User: Which surface of this thioredoxin from Agaricomycetidae does the nanobody cover?

Target: MVEKIESMEQFQKLINGDVPVVIDCYADWCGPCRTIAPIFAKLSDEFTQVKFYKLNIDEQQDISNKLQIRSIPAFFIFRKGNKIEELVGANPSALRVRIHRSLAGCPS

Starting nanobody: EVQLQASGGGLVQAGGSLRLSCAASRSLFNIIRTGWYRQAPGKQRELVASIFSDGSTKYPDSVKGRFAISRDNAENTVYLQMNSLKPEDTAVYYCNTVTEGYILFWGQGTQVTVSS

Here is the predicted structure of the unmutated complex.
């Protein structure tokens, strides 16, 4: 299940948690963002140990600036306040690898 | 390094008009979209106009009918025509241009102040 980030407070709480959180940064006018969105949703069903969120860069400009987003789609994985993975571009296989890699060191 | 510059801001009385310009320090090619945003004191930056490569435009209800985004034939400059200005339109206005590959270019803003 992919949930939406609605505030800076929510964002800060999510990125500081104990489980990895994957954030899909998008805009409504971005074609490649729309193309990868259903793939991101399927990954959320496969990797149930990871939290999946999306961020509309037009609705959350302060968060977008904090993340220093220079191209979209962009994907960030956070855990315990640290950015542990980053991917720019609509690349499903690279995205899967990074999500899988984010589980390293998590209790199985 | 490409930089965008928003200009044309200033002080205007309510009911007045301003035209803002967004120009790049170097020519940008294969532009997909340019957007105008504003940030009022104590508020988040918000989108107020978009123009796409096919010429289509979009506006939120708060400015629809009062603001018009346009692009010159050379595609080097994007304008925001702001009419019937209200004190609540007071903000710093920013532009953003998106090129092929969905690469985002932001610029410095221009202050618009609307007095009653």
């Amino acid at each position: 299940m992919v949930e939406k980030i609605e505030s800076m407070e929510q964002f800060q709480k999510l990125i500081n948690g104990d489980v990895p959180v994957v954030i899909d940064c998008y805009a409504d006018w971005c074609g490649p963002c729309r193309t990868i969105a259903p793939i991101f949703a399927k990954l959320s069903d496969e990797f149930t140990q990871v939290k999946f969120y999306k961020l509309n860069i037009d609705e959350q400009q302060d968060i977008s600036n904090k993340l220093q987003i220079r191209s979209i789609p962009a994907f960030f994985i956070f855990r315990k306040g640290n950015k542990i993975e980053e991917l720019v571009g609509a690349n499903p296989s690279a995205l899967r690898v990074r999500i899988h890699r984010s589980l390293a060191g998590c209790p199985s | 390094e490409v930089q965008l510059q928003a200009s044309g801001g200033g002080l205007v009385q309510a009911g007045g008009s301003l035209r803002l310009s967004c120009a790049a320090s170097r020519s940008l090619f294969n532009i997909i979209r340019t957007g105008w945003y504003r940030q009022a004191p104590g508020k988040q930056r918000e989108l107020v106009a978009s123009i796409f490569s096919d010429g289509s435009t979009k506006y939120p209800d708060s400015v629809k009918g009062r603001f018009a985004i346009s692009r010159d034939n050379a595609e080097n400059t994007v304008y925001l025509q702001m009419n019937s200005l209200k004190p609540e339109d007071t903000a710093v206005y920013y532009c953003n241009t998106v090129t092929e590959g969905y690469i985002l270019f932001w610029g410095q803003g221009t202050q618009v102040t609307v007095s009653s």

Advisor: It covers the target's Trp29, Cys30 and Pro32 at the redox motif, the loop from Arg70 to Ile72, and a polar patch around Asp58 and Gln61. Numbering is sequential along each chain, rather than by an antibody scheme. All structures here are predicted, and every effect on binding is a judgment computed from the modelled interface, not a measurement. Each variant is compared with the incumbent, the best design so far.

User: What does p.Tyr102Ile do? This CDR3 tyrosine rests against the target's Trp29, Cys30, Pro32 and Ile72, and its backbone hydrogen-bonds to Ser71 and Ile72.

Advisor: The calculation strongly disfavors it, and no reliable binding arrangement emerges. A short, branched side chain probably cannot cover the surface that the ring spans.

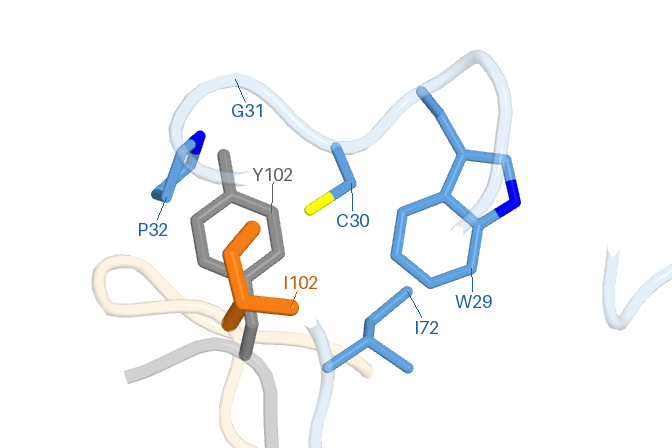
The site of p.Tyr102Ile beside target Trp29, Cys30, Pro32 and Ile72, with the old side chain gray, the new one orange and target residues blue. In every panel, a dashed line is a polar contact in that particular model; the text goes by what most predictions agree on, which may be fewer bonds.

User: What about p.Thr34Ser, at a CDR1 position with no lasting target contact?

Advisor: The calculation is indifferent, so the incumbent stays. Ser34 also sits clear of the target. Elsewhere, the binder's Leu104 gains packing on target Trp29, while its Tyr37 and Trp106 stop packing against Gln61, shifts that may offset each other.

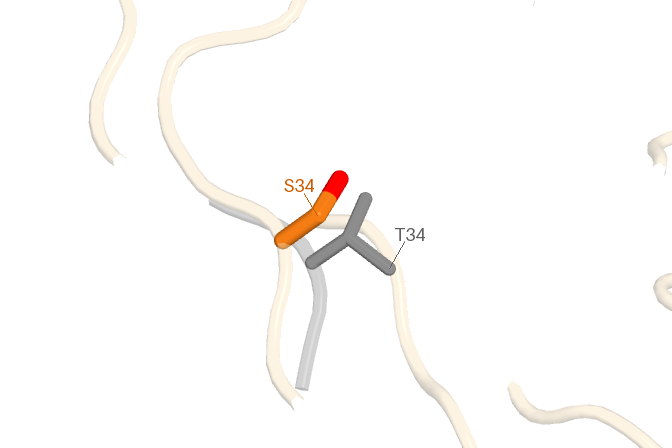
The site of p.Thr34Ser, with no target residue near enough to draw.

User: Thr99 in CDR3 has no consistent contact with the target either. How does p.Thr99Val fare?

Advisor: It is favored by the calculation and becomes the incumbent. Valine adds no steady contact, so the interface offers no direct explanation. Replacing a hydroxyl with a methyl might help the nanobody's own packing at the base of the loop.

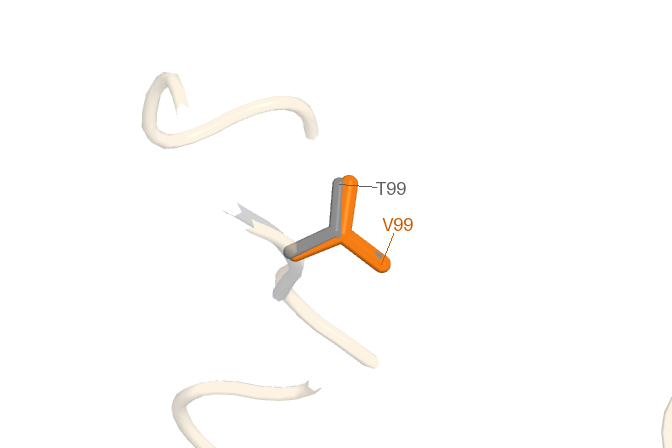
A close-up of p.Thr99Val, which has no target residue within drawing range.

User: Consider p.Phe52Trp + p.Tyr102Gln. Phe52 in CDR2 lies against target Trp29, which Tyr102 touches along with Cys30, Pro32 and Ile72.

Advisor: This pair is heavily disfavored, leaving the nanobody's placement uncertain. Glutamine lacks the broad aromatic face of tyrosine, and tryptophan may crowd position 52, but their effects cannot be separated.

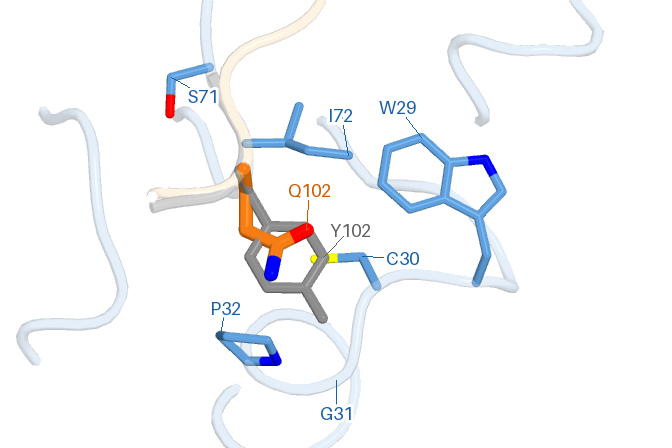
The p.Tyr102Gln change near target Trp29, Cys30, Pro32, Ser71 and Ile72.

User: And p.Arg33Phe + p.Leu104Tyr? In the incumbent, Arg33 of CDR1 packs against target Trp29 and forms a salt bridge with Asp58. Leu104 of CDR3 meets Arg70 through packing and a hydrogen bond between backbones.

Advisor: The calculation disfavors it by a wide margin and yields no trustworthy complex. Phenylalanine cannot pair with the charge of Asp58, and tyrosine may be too bulky at 104. Either could be responsible.

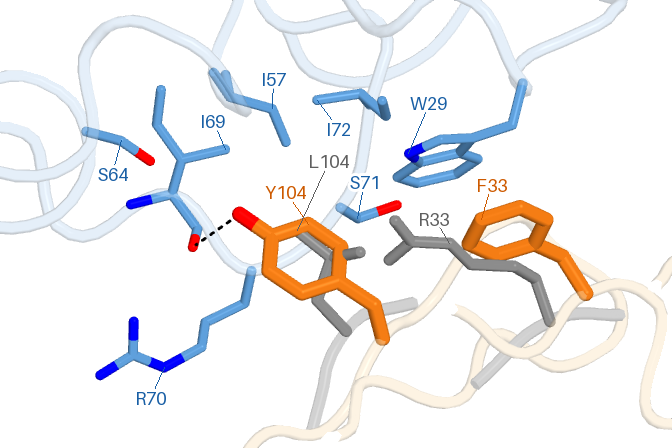
The p.Arg33Phe + p.Leu104Tyr changes with target Trp29, Ile57 and Ile69 through Ile72.

User: What happens with p.Phe29Leu + p.Leu104Ile? The binder's Phe29, in CDR1, has no regular target contact, while Leu104 sits against Arg70.

Advisor: The calculation favors this variant, and both changes carry forward. Binder Leu29 stays off the interface, and Ile104 retains the packing and backbone bond to Arg70, so the contacts leave the gain unexplained. Isoleucine's preference for an extended backbone could steady that pairing, though neither change can be credited alone.

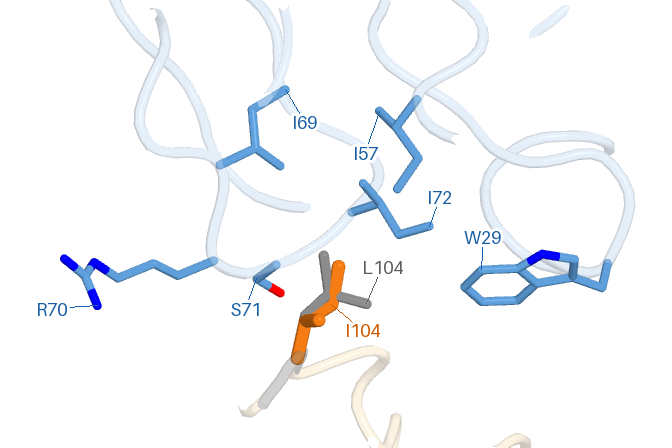
The p.Leu104Ile change beside target Trp29, Ile57 and Ile69 through Ile72.

User: How does p.Thr34Ser do on this incumbent, where Thr34 still makes no stable target contact?

Advisor: This time it is plainly disfavored. Serine makes no such contact either, and the cause is unclear. Threonine's methyl may support the nanobody internally in a way that matters only alongside the newer residues.

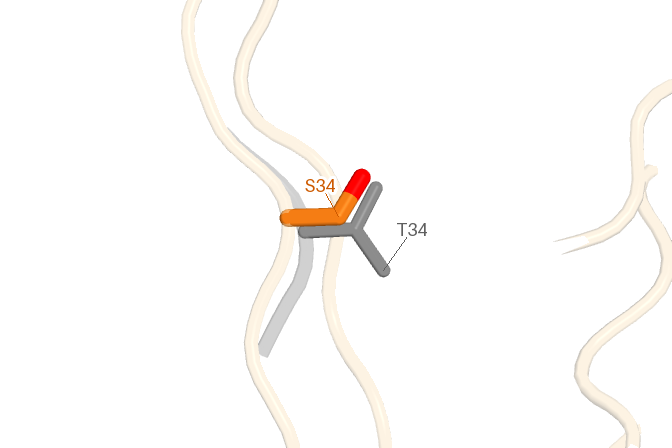
The position of p.Thr34Ser, too far from the target for any of its residues to appear.

User: And p.Tyr102Ile in this background? Tyr102 has its earlier contacts, plus a hydrogen bond to the backbone of target Gly31.

Advisor: Again the calculation strongly disfavors it, with no dependable docking. Isoleucine offers neither ring nor hydroxyl, and the improvements elsewhere apparently cannot compensate.

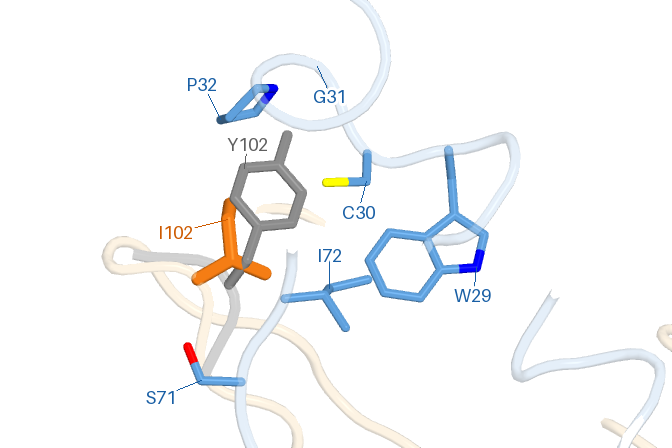
The p.Tyr102Ile change facing target Trp29 through Pro32, Ser71 and Ile72.

User: What of p.Tyr102Phe + p.Ile104Ser? Tyr102 lies across the target's redox motif and bonds to Gly31, and Ile104 leans on Arg70.

Advisor: It is sharply disfavored, and the modelled complex is unreliable. Phenylalanine keeps the ring but drops the hydroxyl, while serine removes most of the nonpolar bulk at 104. Because both go together, this does not establish that the hydroxyl is essential.

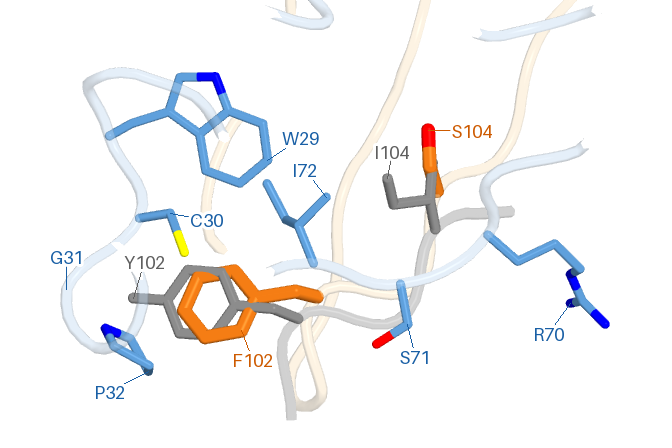
The p.Tyr102Phe + p.Ile104Ser changes with target Trp29 through Pro32 and Arg70 through Ile72.

User: How about p.Tyr102Arg, replacing the ring that touches target Trp29, Cys30, Pro32 and Ile72?

Advisor: The calculation comes out heavily against it and settles on no credible arrangement. Arginine has the reach, but a flexible, charged side chain probably suits this largely nonpolar patch poorly.

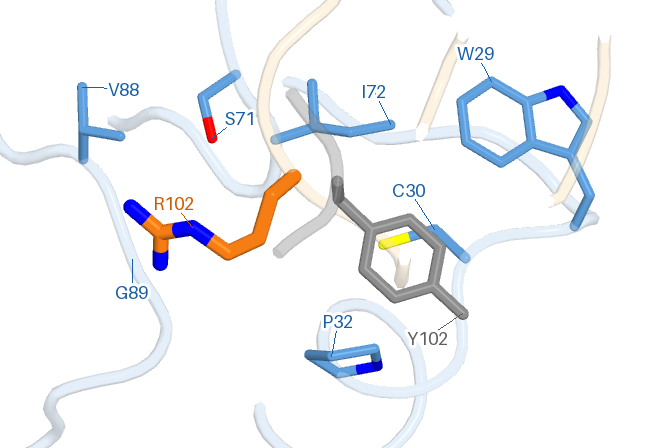
The p.Tyr102Arg change among target Trp29, Cys30, Pro32, Ser71, Ile72, Val88 and Gly89.

User: What does p.Ile104Phe do? Isoleucine there packs against target Arg70 and hydrogen-bonds to its backbone.

Advisor: It is strongly disfavored by the calculation. Yet Phe104 keeps the backbone bond and touches target Trp29, Ile57, Arg70, Ser71 and Ile72. Wider contact need not mean a better fit: the rigid ring may wedge between these residues and strain the surrounding interface.

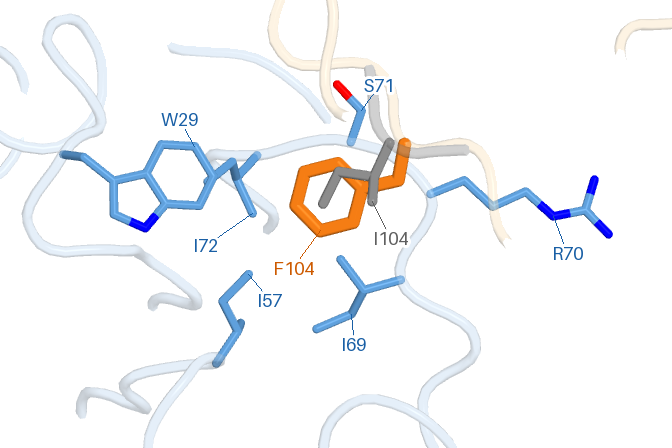
The p.Ile104Phe change amid target Trp29, Ile57 and Ile69 through Ile72.

User: Take p.Gly101Tyr + p.Tyr102His. Gly101 in CDR3 only grazes target Ser71 and Ile72, next to Tyr102 on the redox motif.

Advisor: The calculation disfavors this by a large margin, and the binding position is unresolved. Histidine is smaller and more polar than tyrosine, and replacing glycine may restrict a turn the loop needs. Both explanations remain open.

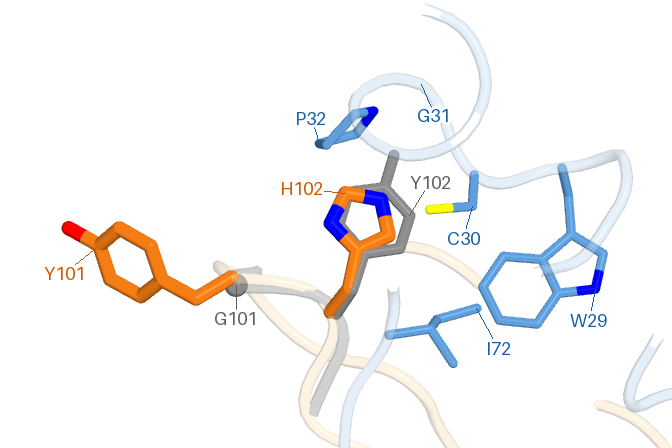
The p.Gly101Tyr + p.Tyr102His changes near target Trp29 through Pro32 and Ile72.

User: What about p.Arg33Met + p.Ile104Val? Arg33 contacts target Trp29 and Asp58, and Ile104 contacts Arg70.

Advisor: This variant is also heavily disfavored, with no convincing complex. Methionine could preserve some packing but cannot form the salt bridge, and valine shortens the side chain at 104. Both variants that replace Arg33 suggest its charge matters, although each also alters 104.

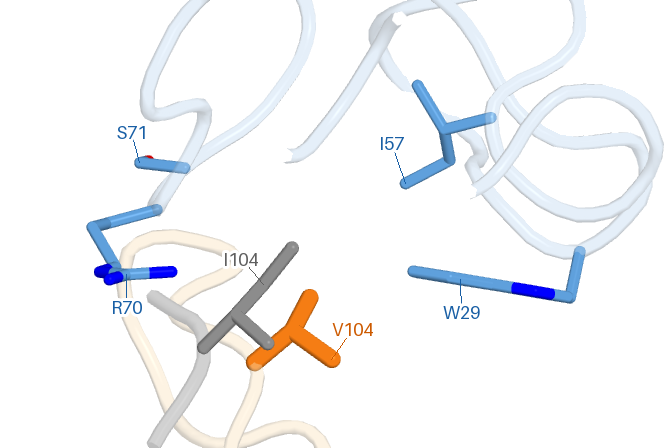
The p.Ile104Val change beside target Trp29, Ile57, Arg70 and Ser71.

User: And p.Asn30Gly + p.Ile103Thr? The binder's Asn30, in CDR1, makes no persistent target contact, and Ile103 in CDR3 just brushes Arg70 and Ser71.

Advisor: Favored by the calculation, this pair makes the new incumbent. Thr103 hydrogen-bonds to target Ser71, while binder Gly30 stays out of contact. In the framework, Tyr37 gains packing on target Asp58, and Gln44 bonds to the backbones of Gln61 and Asp62. Meanwhile Tyr102 loses its backbone bond to Ser71, and Ile104 its packing on Arg70. A small polar residue plausibly suits Ser71 better, but the glycine may contribute too.

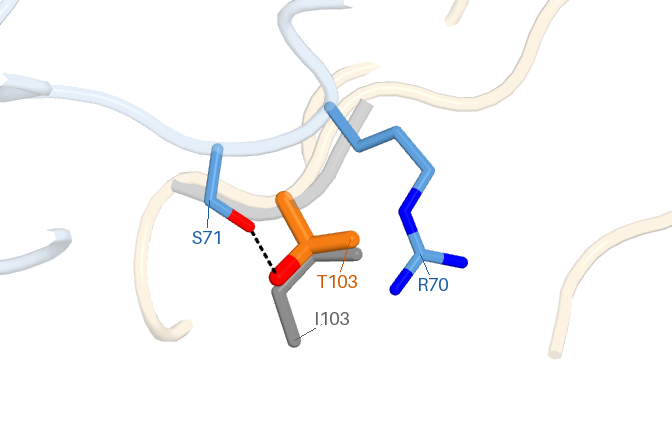
The p.Ile103Thr change next to target Arg70 and Ser71.

User: How does p.Phe52Met + p.Ile104Met fare? Phe52 rests on target Trp29, and Ile104 now holds only its backbone bond to Arg70.

Advisor: The calculation rates it about level, and the incumbent stands. Met52 still packs against Trp29. Met104 keeps the backbone bond and reaches Trp29, Ile57, Ile69 and Arg70. Its flexibility may let it fit where phenylalanine's ring fits poorly, though the pair brings no net gain.

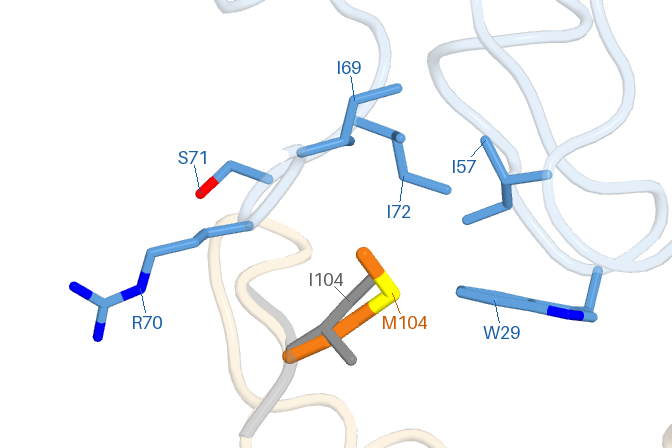
The p.Ile104Met change with target Trp29, Ile57 and Ile69 through Ile72.

User: What happens with p.Tyr102Asn + p.Ile104Leu? Tyr102 covers target Trp29, Cys30, Pro32 and Ile72, and Ile104 bonds to the Arg70 backbone.

Advisor: It is strongly disfavored. Both backbone bonds survive, to Ile72 and Arg70, and Leu104 packs against Trp29 and Ile57. However, Asn102 keeps the other packing partners without reaching Pro32, and binder Gln44 loses a bond to the backbone of target Glu59. Since earlier incumbents carry leucine at 104, the missing tyrosine is the likelier cause.

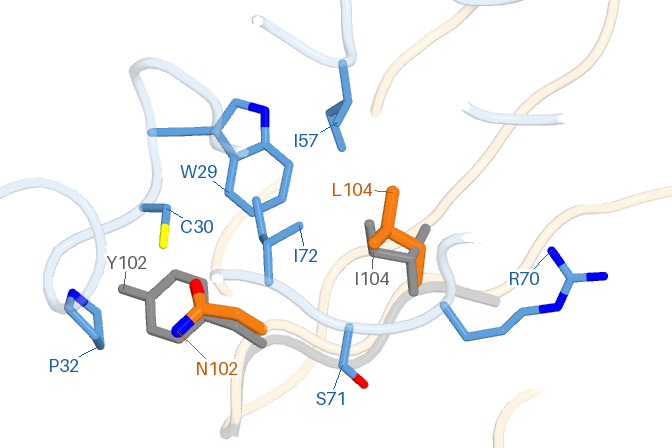
The p.Tyr102Asn + p.Ile104Leu changes near target Trp29, Cys30, Pro32, Ile57 and Arg70 through Ile72.

User: And p.Phe52Met + p.Glu100Arg? Phe52 touches target Trp29, while Glu100 in CDR3 has no steady partner on the target.

Advisor: The calculation neither favors nor disfavors it, so neither change is kept. Met52 again packs against Trp29, and Arg100 finds no lasting partner. Reversing the charge probably matters little because this position stays off the interface.

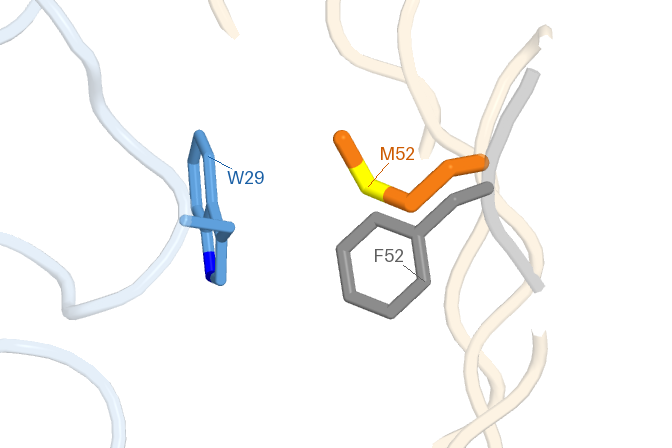
The p.Phe52Met change against target Trp29.

User: Which design comes out best overall?

Advisor: The one carrying p.Phe29Leu + p.Asn30Gly + p.Thr99Val + p.Ile103Thr + p.Leu104Ile. The calculation favors it greatly over the start, and its interface is predicted with confidence.

Final nanobody: EVQLQASGGGLVQAGGSLRLSCAASRSLLGIIRTGWYRQAPGKQRELVASIFSDGSTKYPDSVKGRFAISRDNAENTVYLQMNSLKPEDTAVYYCNTVVEGYTIFWGQGTQVTVSS

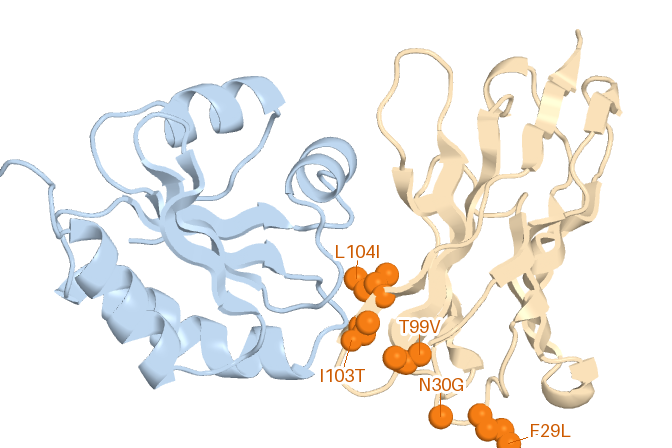
The whole final complex, with the target pale blue, the binder pale orange and the side chains that differ from the start as orange spheres.

User: What does this target want from a binder?

Advisor: The predictions favor tyrosine at binder position 102, spanning target Trp29, Cys30, Pro32 and Ile72. Every variant replacing it is strongly disfavored, though only isoleucine and arginine are tested alone. Beside it, they favor backbone bonds from 102 to Ile72 and from 104 to Arg70, with threonine at 103 bonding to Ser71. Position 104 appears to suit a medium-sized nonpolar residue: isoleucine is retained, and leucine and methionine look workable.

Target Trp29 is also surrounded by the binder's Val98, Phe52 and Arg33. Methionine seems an acceptable alternative at 52, while arginine at 33 supplies the positive charge for Asp58. The framework completes the modelled interface, with Tyr37 and Leu47 on target Asp58, and polar Gln44 and Arg45 hydrogen-bonding along the stretch from Glu59 to Asn65. Away from the contacts, the predictions favor Val99 and Thr34, and the binder's Leu29 and Gly30 each arrive within a favored pair.

They argue against giving up Tyr102 or placing an aromatic ring at 104 and, on weaker evidence from paired changes, against shrinking 104 or removing the charge at 33.